The target is a bacterial cysteine-rich small domain-containing protein, possibly a single domain of it.

Target sequence: MGYETWVQEHATAHKKIIDKLLQQGYDKEQIIDYFDFENMKEKESDFCPLYAKNKKCHDMEELNCYLCSCPNFRFNDKGIKKIDNKTQFSYCSIESKDGRQGIYGEKIHQDCSGCTVPHHRAYVQKHFDLDWAKIMQVCKV

Starting minibinder sequence: PDVLIYRIRDPYNAKLPFHLQVIIAHQELGVSERDYVNPIIVEVDGEVYVALIRRGARPRTVEEVRELVRRLQ

In silico complex, binder last:
């Protein structure tokens, strides 16, 4: 499955949660708190495949799921550029020091598995918008 | 071991983005992204495999990983 298909499906799931919380009178800070891993795991079990295993995607004391996939991620499902005999499909716009290269067949991918940047509450507060898909519009290059 | 290989069994997980497949592999294998790095994902006979390389071990190619997968079958 291409990354864009996943983004569209994730945006739909994210929006459904936001619409529900707004109907219940949640403000910005309450919405961010709702997206904390422990709460999301209990109340939104279908939002992330890792919730069923009761495992955080990163080793963090407090992990927020609001900006899952990260607004610094850059991708193109048709490839960005050739590097030697492979094609780059994604990269990190800030070149995070905890980012690494990953390989899928002849494709080069950004490996963010060791990076926690978008999961810190302060980061979510700074980059907050009710529309997750709008935040992520810059990711497709 | 220098190379760990995880086979994605859940068809839903086999279609997830690269980074989620890598995270699932670390979790299912019980290893840290600090110790096992440079993921290589391959498809062999319609199955998706994630190879994780121990930090400091010799780099592996896609074809070496495919060969390792074939030996597991």
């Amino acid at each position: 499955m291409g990354y864009e298909t996943w983004v569209q499906e994730h945006a739909t799931a994210h929006k459904k949660i936001i619409d529900k919380l707004l109907q219940q009178g949640y403000d910005k800070e309450q919405i961010i708190d709702y997206f904390d891993f422990e709460n999301m795991k209990e109340k939104e079990s279908d939002f992330c495949p890792l919730y069923a295993k009761n495992k955080k995607c990163h080793d963090m004391e407090e992990l927020n799921c609001y900006l899952c996939s990260c607004p610094n991620f850059r991708f193109n499902d048709k490839g960005i550029k050739k590097i030697d005999n492979k094609t780059q499909f994604s990269y990190c716009s800030i070149e995070s020091k905890d980012g690494r290269q990953g390989i899928y067949g002849e494709k080069i991918h950004q490996d963010c598995s060791g990076c926690t940047v978008p999961h810190h509450r302060a980061y979510v507060q700074k980059h907050f918008d009710l529309d997750w898909a709008k935040i992520m519009q810059v990711c497709k290059v | 071991p220098d190379v760990l290989i995880y086979r994605i069994r859940d068809p839903y997980n086999a279609k997830l983005p690269f980074h989620l497949q890598v995270i699932i592999a670390h979790q299912e294998l019980g290893v840290s992204e600090r110790d096992y790095v440079n993921p290589i994902i391959v498809e062999v006979d319609g199955e998706v495999y994630v190879a994780l390389i121990r930090r400091g071990a010799r780099p592996r190619t896609v074809e070496e990983v495919r060969e390792l997968v074939r030996r597991l079958q």

All structures and all changes in binding described here are computed predictions, and none has been confirmed by measurement.

## Variant 1: P17L

The swap P17L ranks far lower than the starting design, which remains the incumbent, or best design so far. Binder Pro17 sits in the loop just before helix 2 and rests against target Tyr3 and Trp6. With leucine there, the binder cannot be placed on the target with confidence. Proline's ring restricts the backbone as well as offering a surface to aromatic residues, so the swap may loosen the entry into the helix.

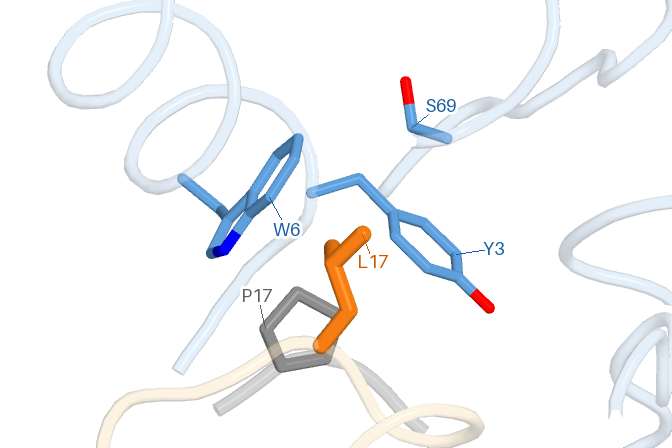
P17L near target Tyr3, Trp6 and Ser69, with the old side chain in gray, the new one in orange and target residues in blue. In every panel, a dashed line is a polar contact in that particular model; the text counts only contacts that most of the models share.

## Variant 2: Q21L

Q21L is predicted to improve binding, and the variant becomes the incumbent. Position 21, in binder helix 2, only grazes target Tyr104 as either glutamine or leucine, so no new contact explains the gain. Leucine is nonpolar and favors helices, and it may steady the helix or suit the edge of the aromatic ring better than an amide does.

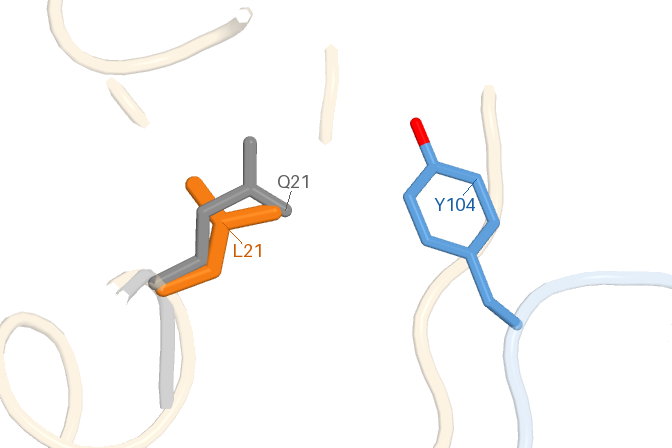
Q21L beside target Tyr104.

## Variant 3: K15F

K15F gives a poorer predicted binder and is dropped. Both lysine and phenylalanine at this position in binder helix 1 lie against target Met1. Elsewhere, binder Leu16, Val22 and Ile24 gain contacts with target Pro49, Ser113 and Leu50, respectively, while binder His19 loses target Tyr3. The aromatic ring finds no new partner, and the contacts do not clearly account for the decline.

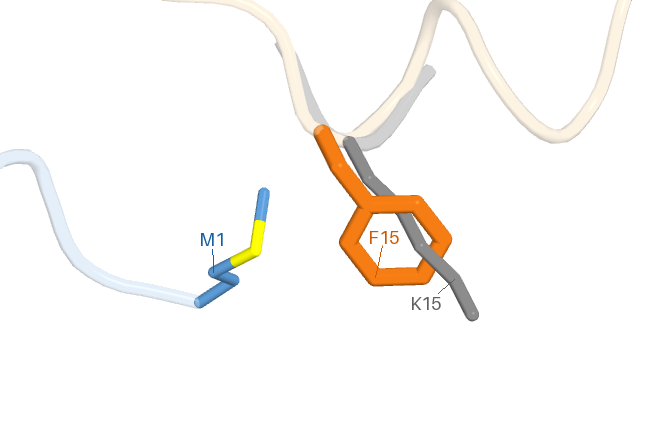
K15F beside target Met1.

## Variant 4: I41M

With I41M, the design is expected to be a weaker binder, and isoleucine stays. Position 41, in binder strand 2, keeps its backbone hydrogen bonds to target Ile103 and Gly105 and its contact with Tyr104. However, binder Glu43 loses its hold on Tyr104 and binder Phe18 loses target Asp111, despite gains around target Pro49, Leu50 and Lys53. Beta-branched isoleucine suits a strand, and the more flexible methionine may support the neighboring contacts less well.

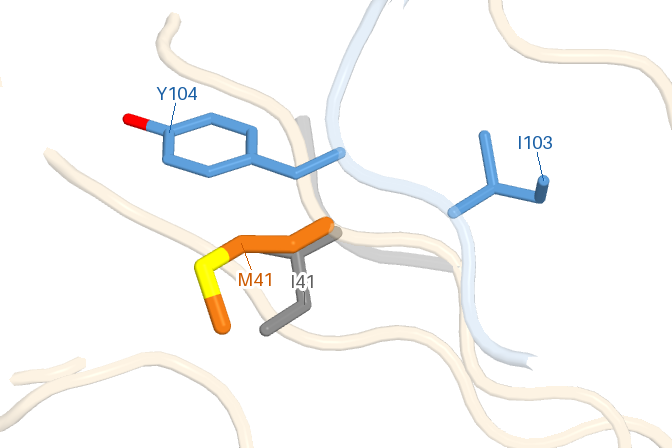
I41M with target Ile103 and Tyr104.

## Variant 5: V62A

V62A ranks about level with the incumbent and is not kept. In binder helix 3, Val62 brushes target Lys86, Ile103 and Gly105, whereas alanine settles against Gly105. Binder Asn38 also gains a hydrogen bond to the backbone of target Gln101. Valine's extra bulk appears to add little at this edge of the interface.

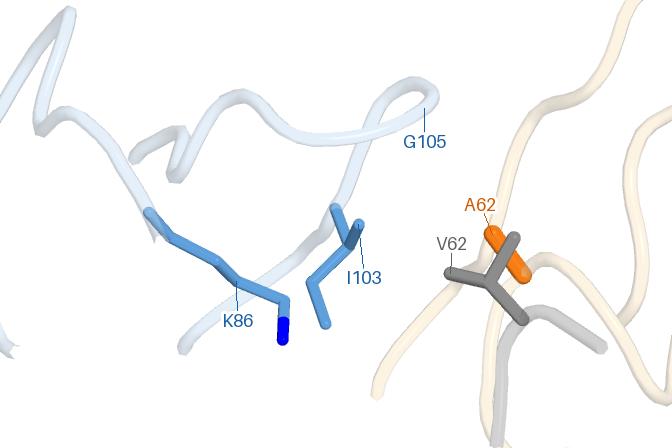
V62A near target Lys86, Ile103 and Gly105.

## Variant 6: E33D

E33D leaves predicted binding essentially unchanged, so the incumbent stands. Glu33, in a binder loop, lies against target Gly114, while the shorter aspartate only skims Arg100, Ser113 and Gly114. Contacts elsewhere shift as they do with K15F. The swap preserves the negative charge, and the exact reach of this side chain seems unimportant.

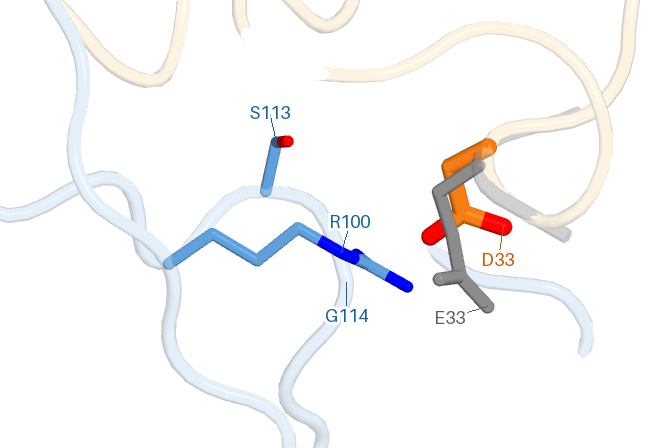
E33D near target Arg100, Ser113 and Gly114.

## Variant 7: L21R

L21R is predicted to impair binding severely, and leucine is retained. Arginine makes fuller contact with target Tyr104 than leucine does, but binder Glu43 no longer rests against that ring. Added contacts with target Ser113, Lys53 and Gly105 do not compensate. Since leucine outranks both glutamine and arginine, position 21 seems to prefer a nonpolar side chain, and a long, charged one may disturb the arrangement around Tyr104.

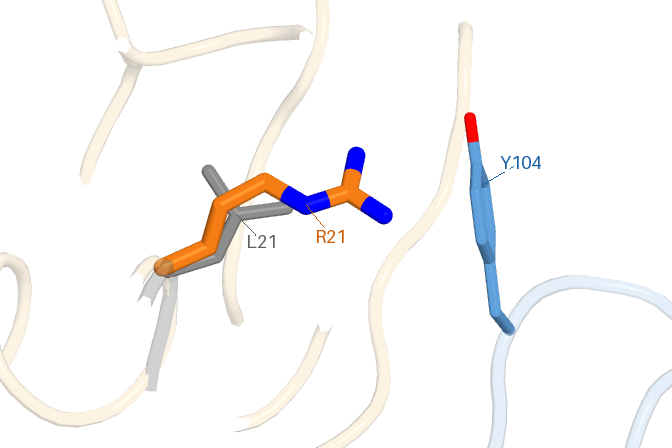
L21R beside target Tyr104.

## Variant 8: P17Y

The P17Y variant ranks lower than the incumbent and is set aside. Tyrosine keeps proline's contacts with target Tyr3 and Trp6. Binder His19, however, leaves Tyr3 for target Phe73, Asp111 and the backbone of Gln110, and binder Glu28 loses its salt bridge to target Lys53. Tyrosine costs less than leucine here, perhaps because its ring suits the aromatic patch, but both results suggest that proline's compact, rigid shape matters.

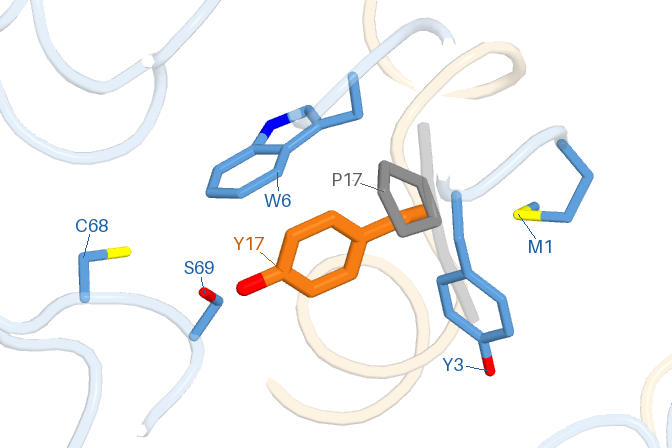
P17Y with target Met1, Tyr3, Trp6, Cys68 and Ser69.

## Variant 9: L20M

With L20M, the design is expected to bind about as well as the incumbent, which stays in place. In binder helix 2, Leu20 contacts target Trp6, whereas methionine leans toward Pro49. Binder Val62 also gains contact with target Gly105. Trading one nonpolar partner for another appears to be an even exchange.

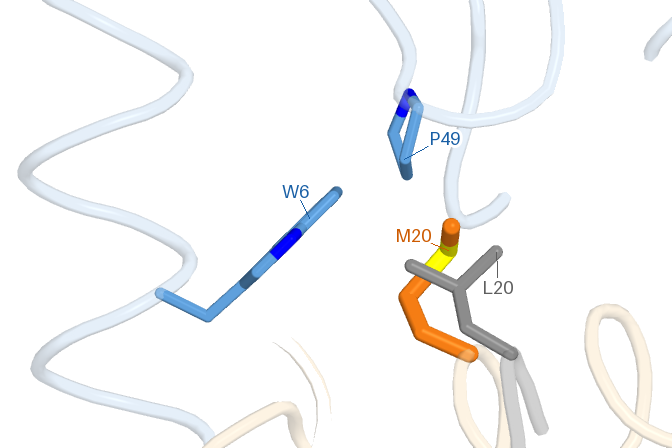
L20M with target Trp6 and Pro49.

## Variant 10: F18S

F18S yields a much poorer predicted binder and is discarded. Phe18, at the start of binder helix 2, nestles among target Gly102, Ile103, Tyr104, His109 and Asp111. The serine variant has no reliable modelled position on the target. A small, polar side chain probably leaves empty the space that the ring fills, removing an anchor of the interface.

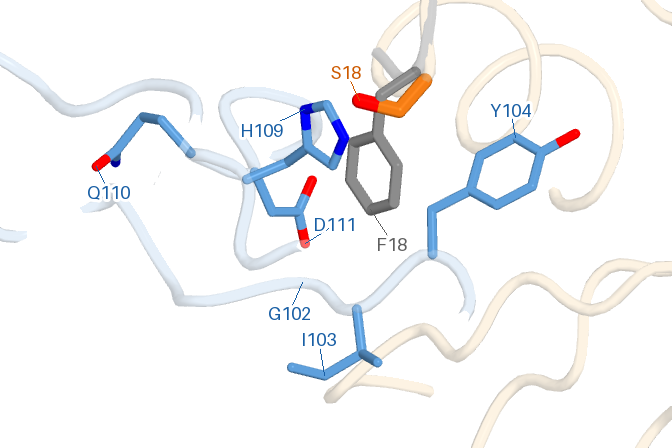
F18S, with the variant laid onto the earlier design's pose, among target Gly102, Ile103, Tyr104, His109, Gln110 and Asp111.

## Variant 11: E43F

E43F neither improves nor impairs predicted binding appreciably, and it is not carried forward. Glu43, in binder strand 2, touches target Tyr104 and hydrogen bonds to it, while phenylalanine finds no lasting partner on the target. Binder Glu28 and Val62 gain contacts with target Lys53 and Gly105. The hydrogen bond thus appears dispensable, which suggests that the loss of Glu43 contacts does not by itself explain the results for I41M and L21R.

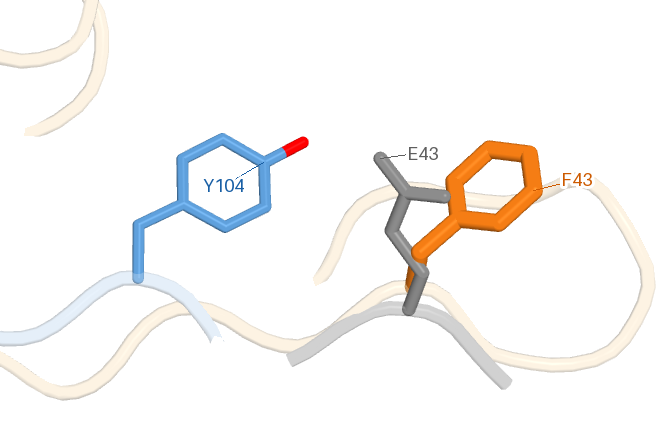
E43F beside target Tyr104.

## Variant 12: F18V

After F18V, the design is expected to be a far weaker binder, so phenylalanine stays. No dependable complex is predicted once the ring is gone from the site around target Tyr104 and His109. Valine is nonpolar, unlike serine, but it is short and less favorable in a helix. Hydrophobic character alone seems insufficient here.

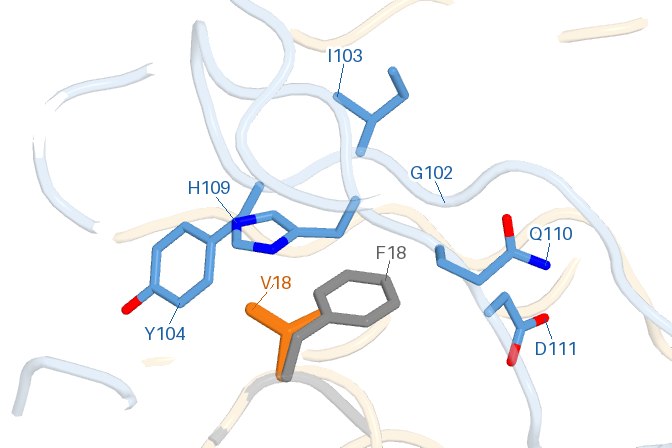
F18V, with the variant laid onto the earlier design's pose, among target Gly102, Ile103, Tyr104, His109, Gln110 and Asp111.

## Variant 13: L16N

L16N is predicted to impair binding, and the incumbent is unchanged. At this binder loop position, leucine and asparagine both make only glancing contact with target Met1 and Pro49, so the contacts leave the result unexplained. A polar amide may suit these nonpolar neighbors less well, or it may alter the loop leading into binder Pro17 and Phe18.

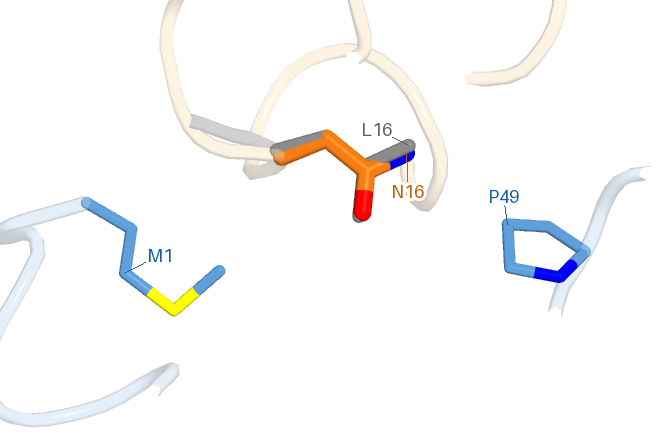
L16N near target Met1 and Pro49.

## Variant 14: R55E

The charge reversal R55E ranks about the same as the incumbent and is not adopted. Arg55, in a binder loop, lies close to the similarly charged target Arg100, and glutamate turns that pairing into a salt bridge. Binder Asn38 also gains a hydrogen bond to the backbone of target Gln101. The new charge pair may be worth little because water competes for both partners.

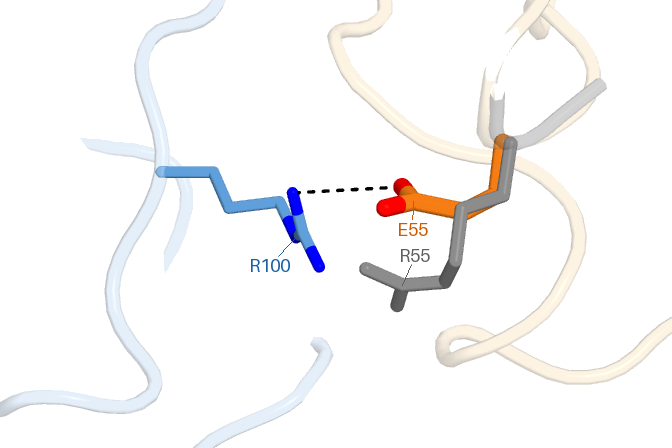
R55E beside target Arg100.

## Variant 15: F18L

F18L ranks far below the incumbent and is dropped. Leucine is larger than valine and well suited to a helix, yet the binder's placement again becomes uncertain. The surface formed by target Gly102 to Tyr104, His109 and Asp111 probably needs a broad, flat ring that a branched aliphatic side chain cannot mimic.

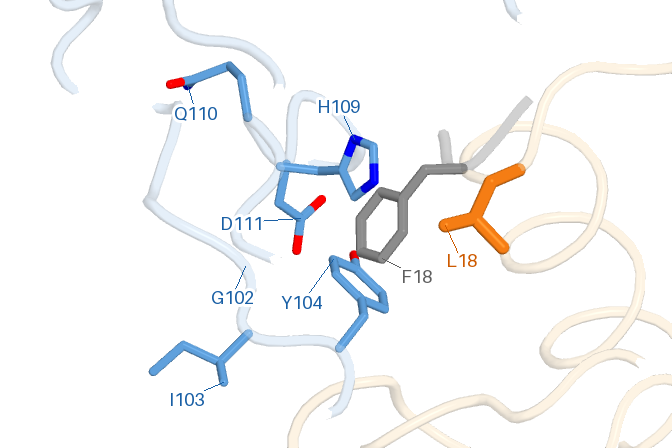
F18L among target Gly102, Ile103, Tyr104, His109, Gln110 and Asp111.

## Variant 16: F18H

F18H makes the design a much poorer predicted binder, and Phe18 is retained. Histidine offers a flat aromatic ring, but a smaller and more polar one, and no trustworthy binding arrangement emerges. Together with serine, valine and leucine, it suggests that this site requires size, flatness and nonpolar character at once.

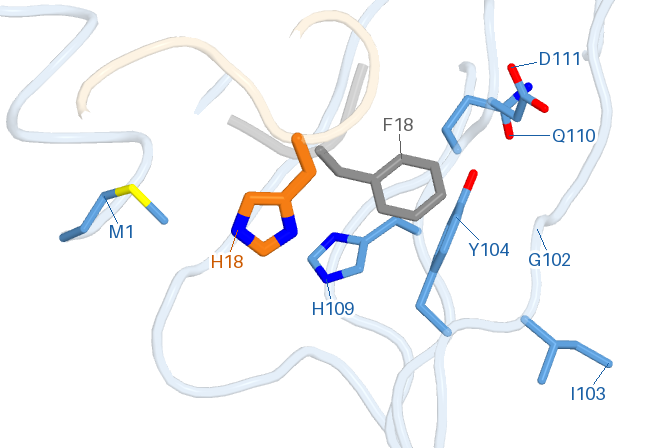
F18H with target Met1, Gly102, Ile103, Tyr104, His109, Gln110 and Asp111.

## Variant 17: H19S

With H19S, the design is expected to be a stronger binder, and it becomes the incumbent. His19, in binder helix 2, rests against target Tyr3. Serine instead hydrogen bonds to the backbone of target Gln110 and Cys112 and sits against Cys112. Binder Leu16 also gains contact with target Pro49, and binder Leu20 with Pro49 and Leu50. The small hydroxyl side chain probably satisfies the target's backbone while letting the helix seat more closely.

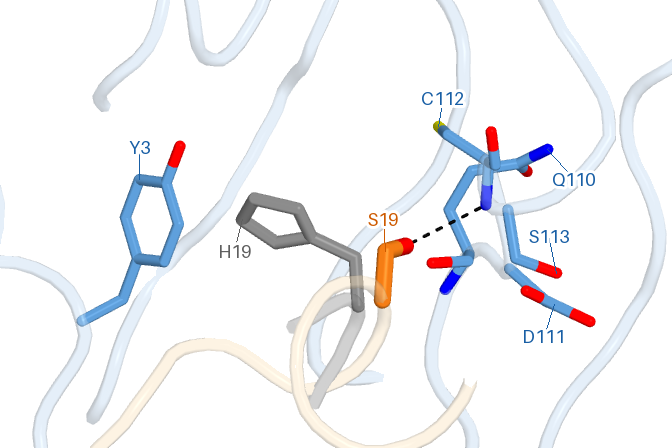
H19S with target Tyr3, Gln110, Asp111, Cys112 and Ser113.

## Final design

The best design carries Q21L and H19S. It ranks far higher than the starting design, and its interface is predicted with confidence.

Final sequence: PDVLIYRIRDPYNAKLPFSLLVIIAHQELGVSERDYVNPIIVEVDGEVYVALIRRGARPRTVEEVRELVRRLQ

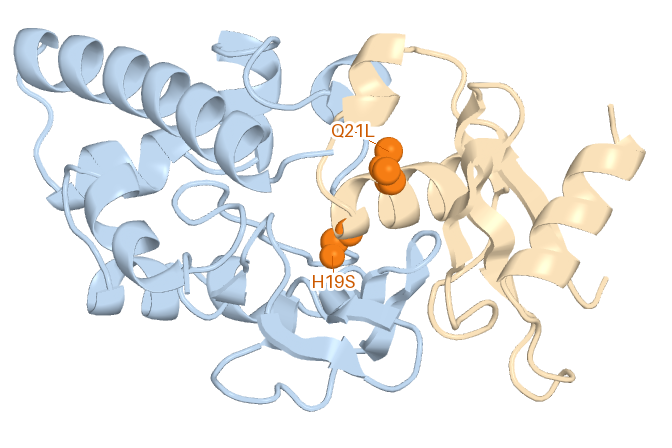
The whole final complex, with the target in pale blue, the binder in pale orange and the side chains that differ from the start as orange spheres.

## What this target wants

The predictions favor an interface built around binder helix 2 and the loop before it. Phenylalanine at binder position 18 is the apparent anchor, lying among target Gly102 to Tyr104, His109 and Asp111. It is best flanked by proline at 17, against target Tyr3 and Trp6, and serine at 19, bonded to the backbone of target Gln110 and Cys112. Leucine is favored at binder position 16, near target Pro49, and at 21, near Tyr104, while position 20 accepts leucine or methionine.

In binder strand 2, the backbone at positions 39 and 41 pairs with target Ile103 and Gly105, and isoleucine is preferred to methionine at 41. Binder Ile23, Ile24, Gln27 and Glu28 extend the modelled interface across target Leu50 to Cys57, although their importance is untested. Positions 33, 43, 55 and 62 of the binder tolerate the swaps tried, with no predicted benefit even from a new salt bridge.

On the binder, the predictions argue against smaller or more polar residues at 18, bulky replacements for Pro17, arginine at 21, asparagine at 16 and phenylalanine at 15.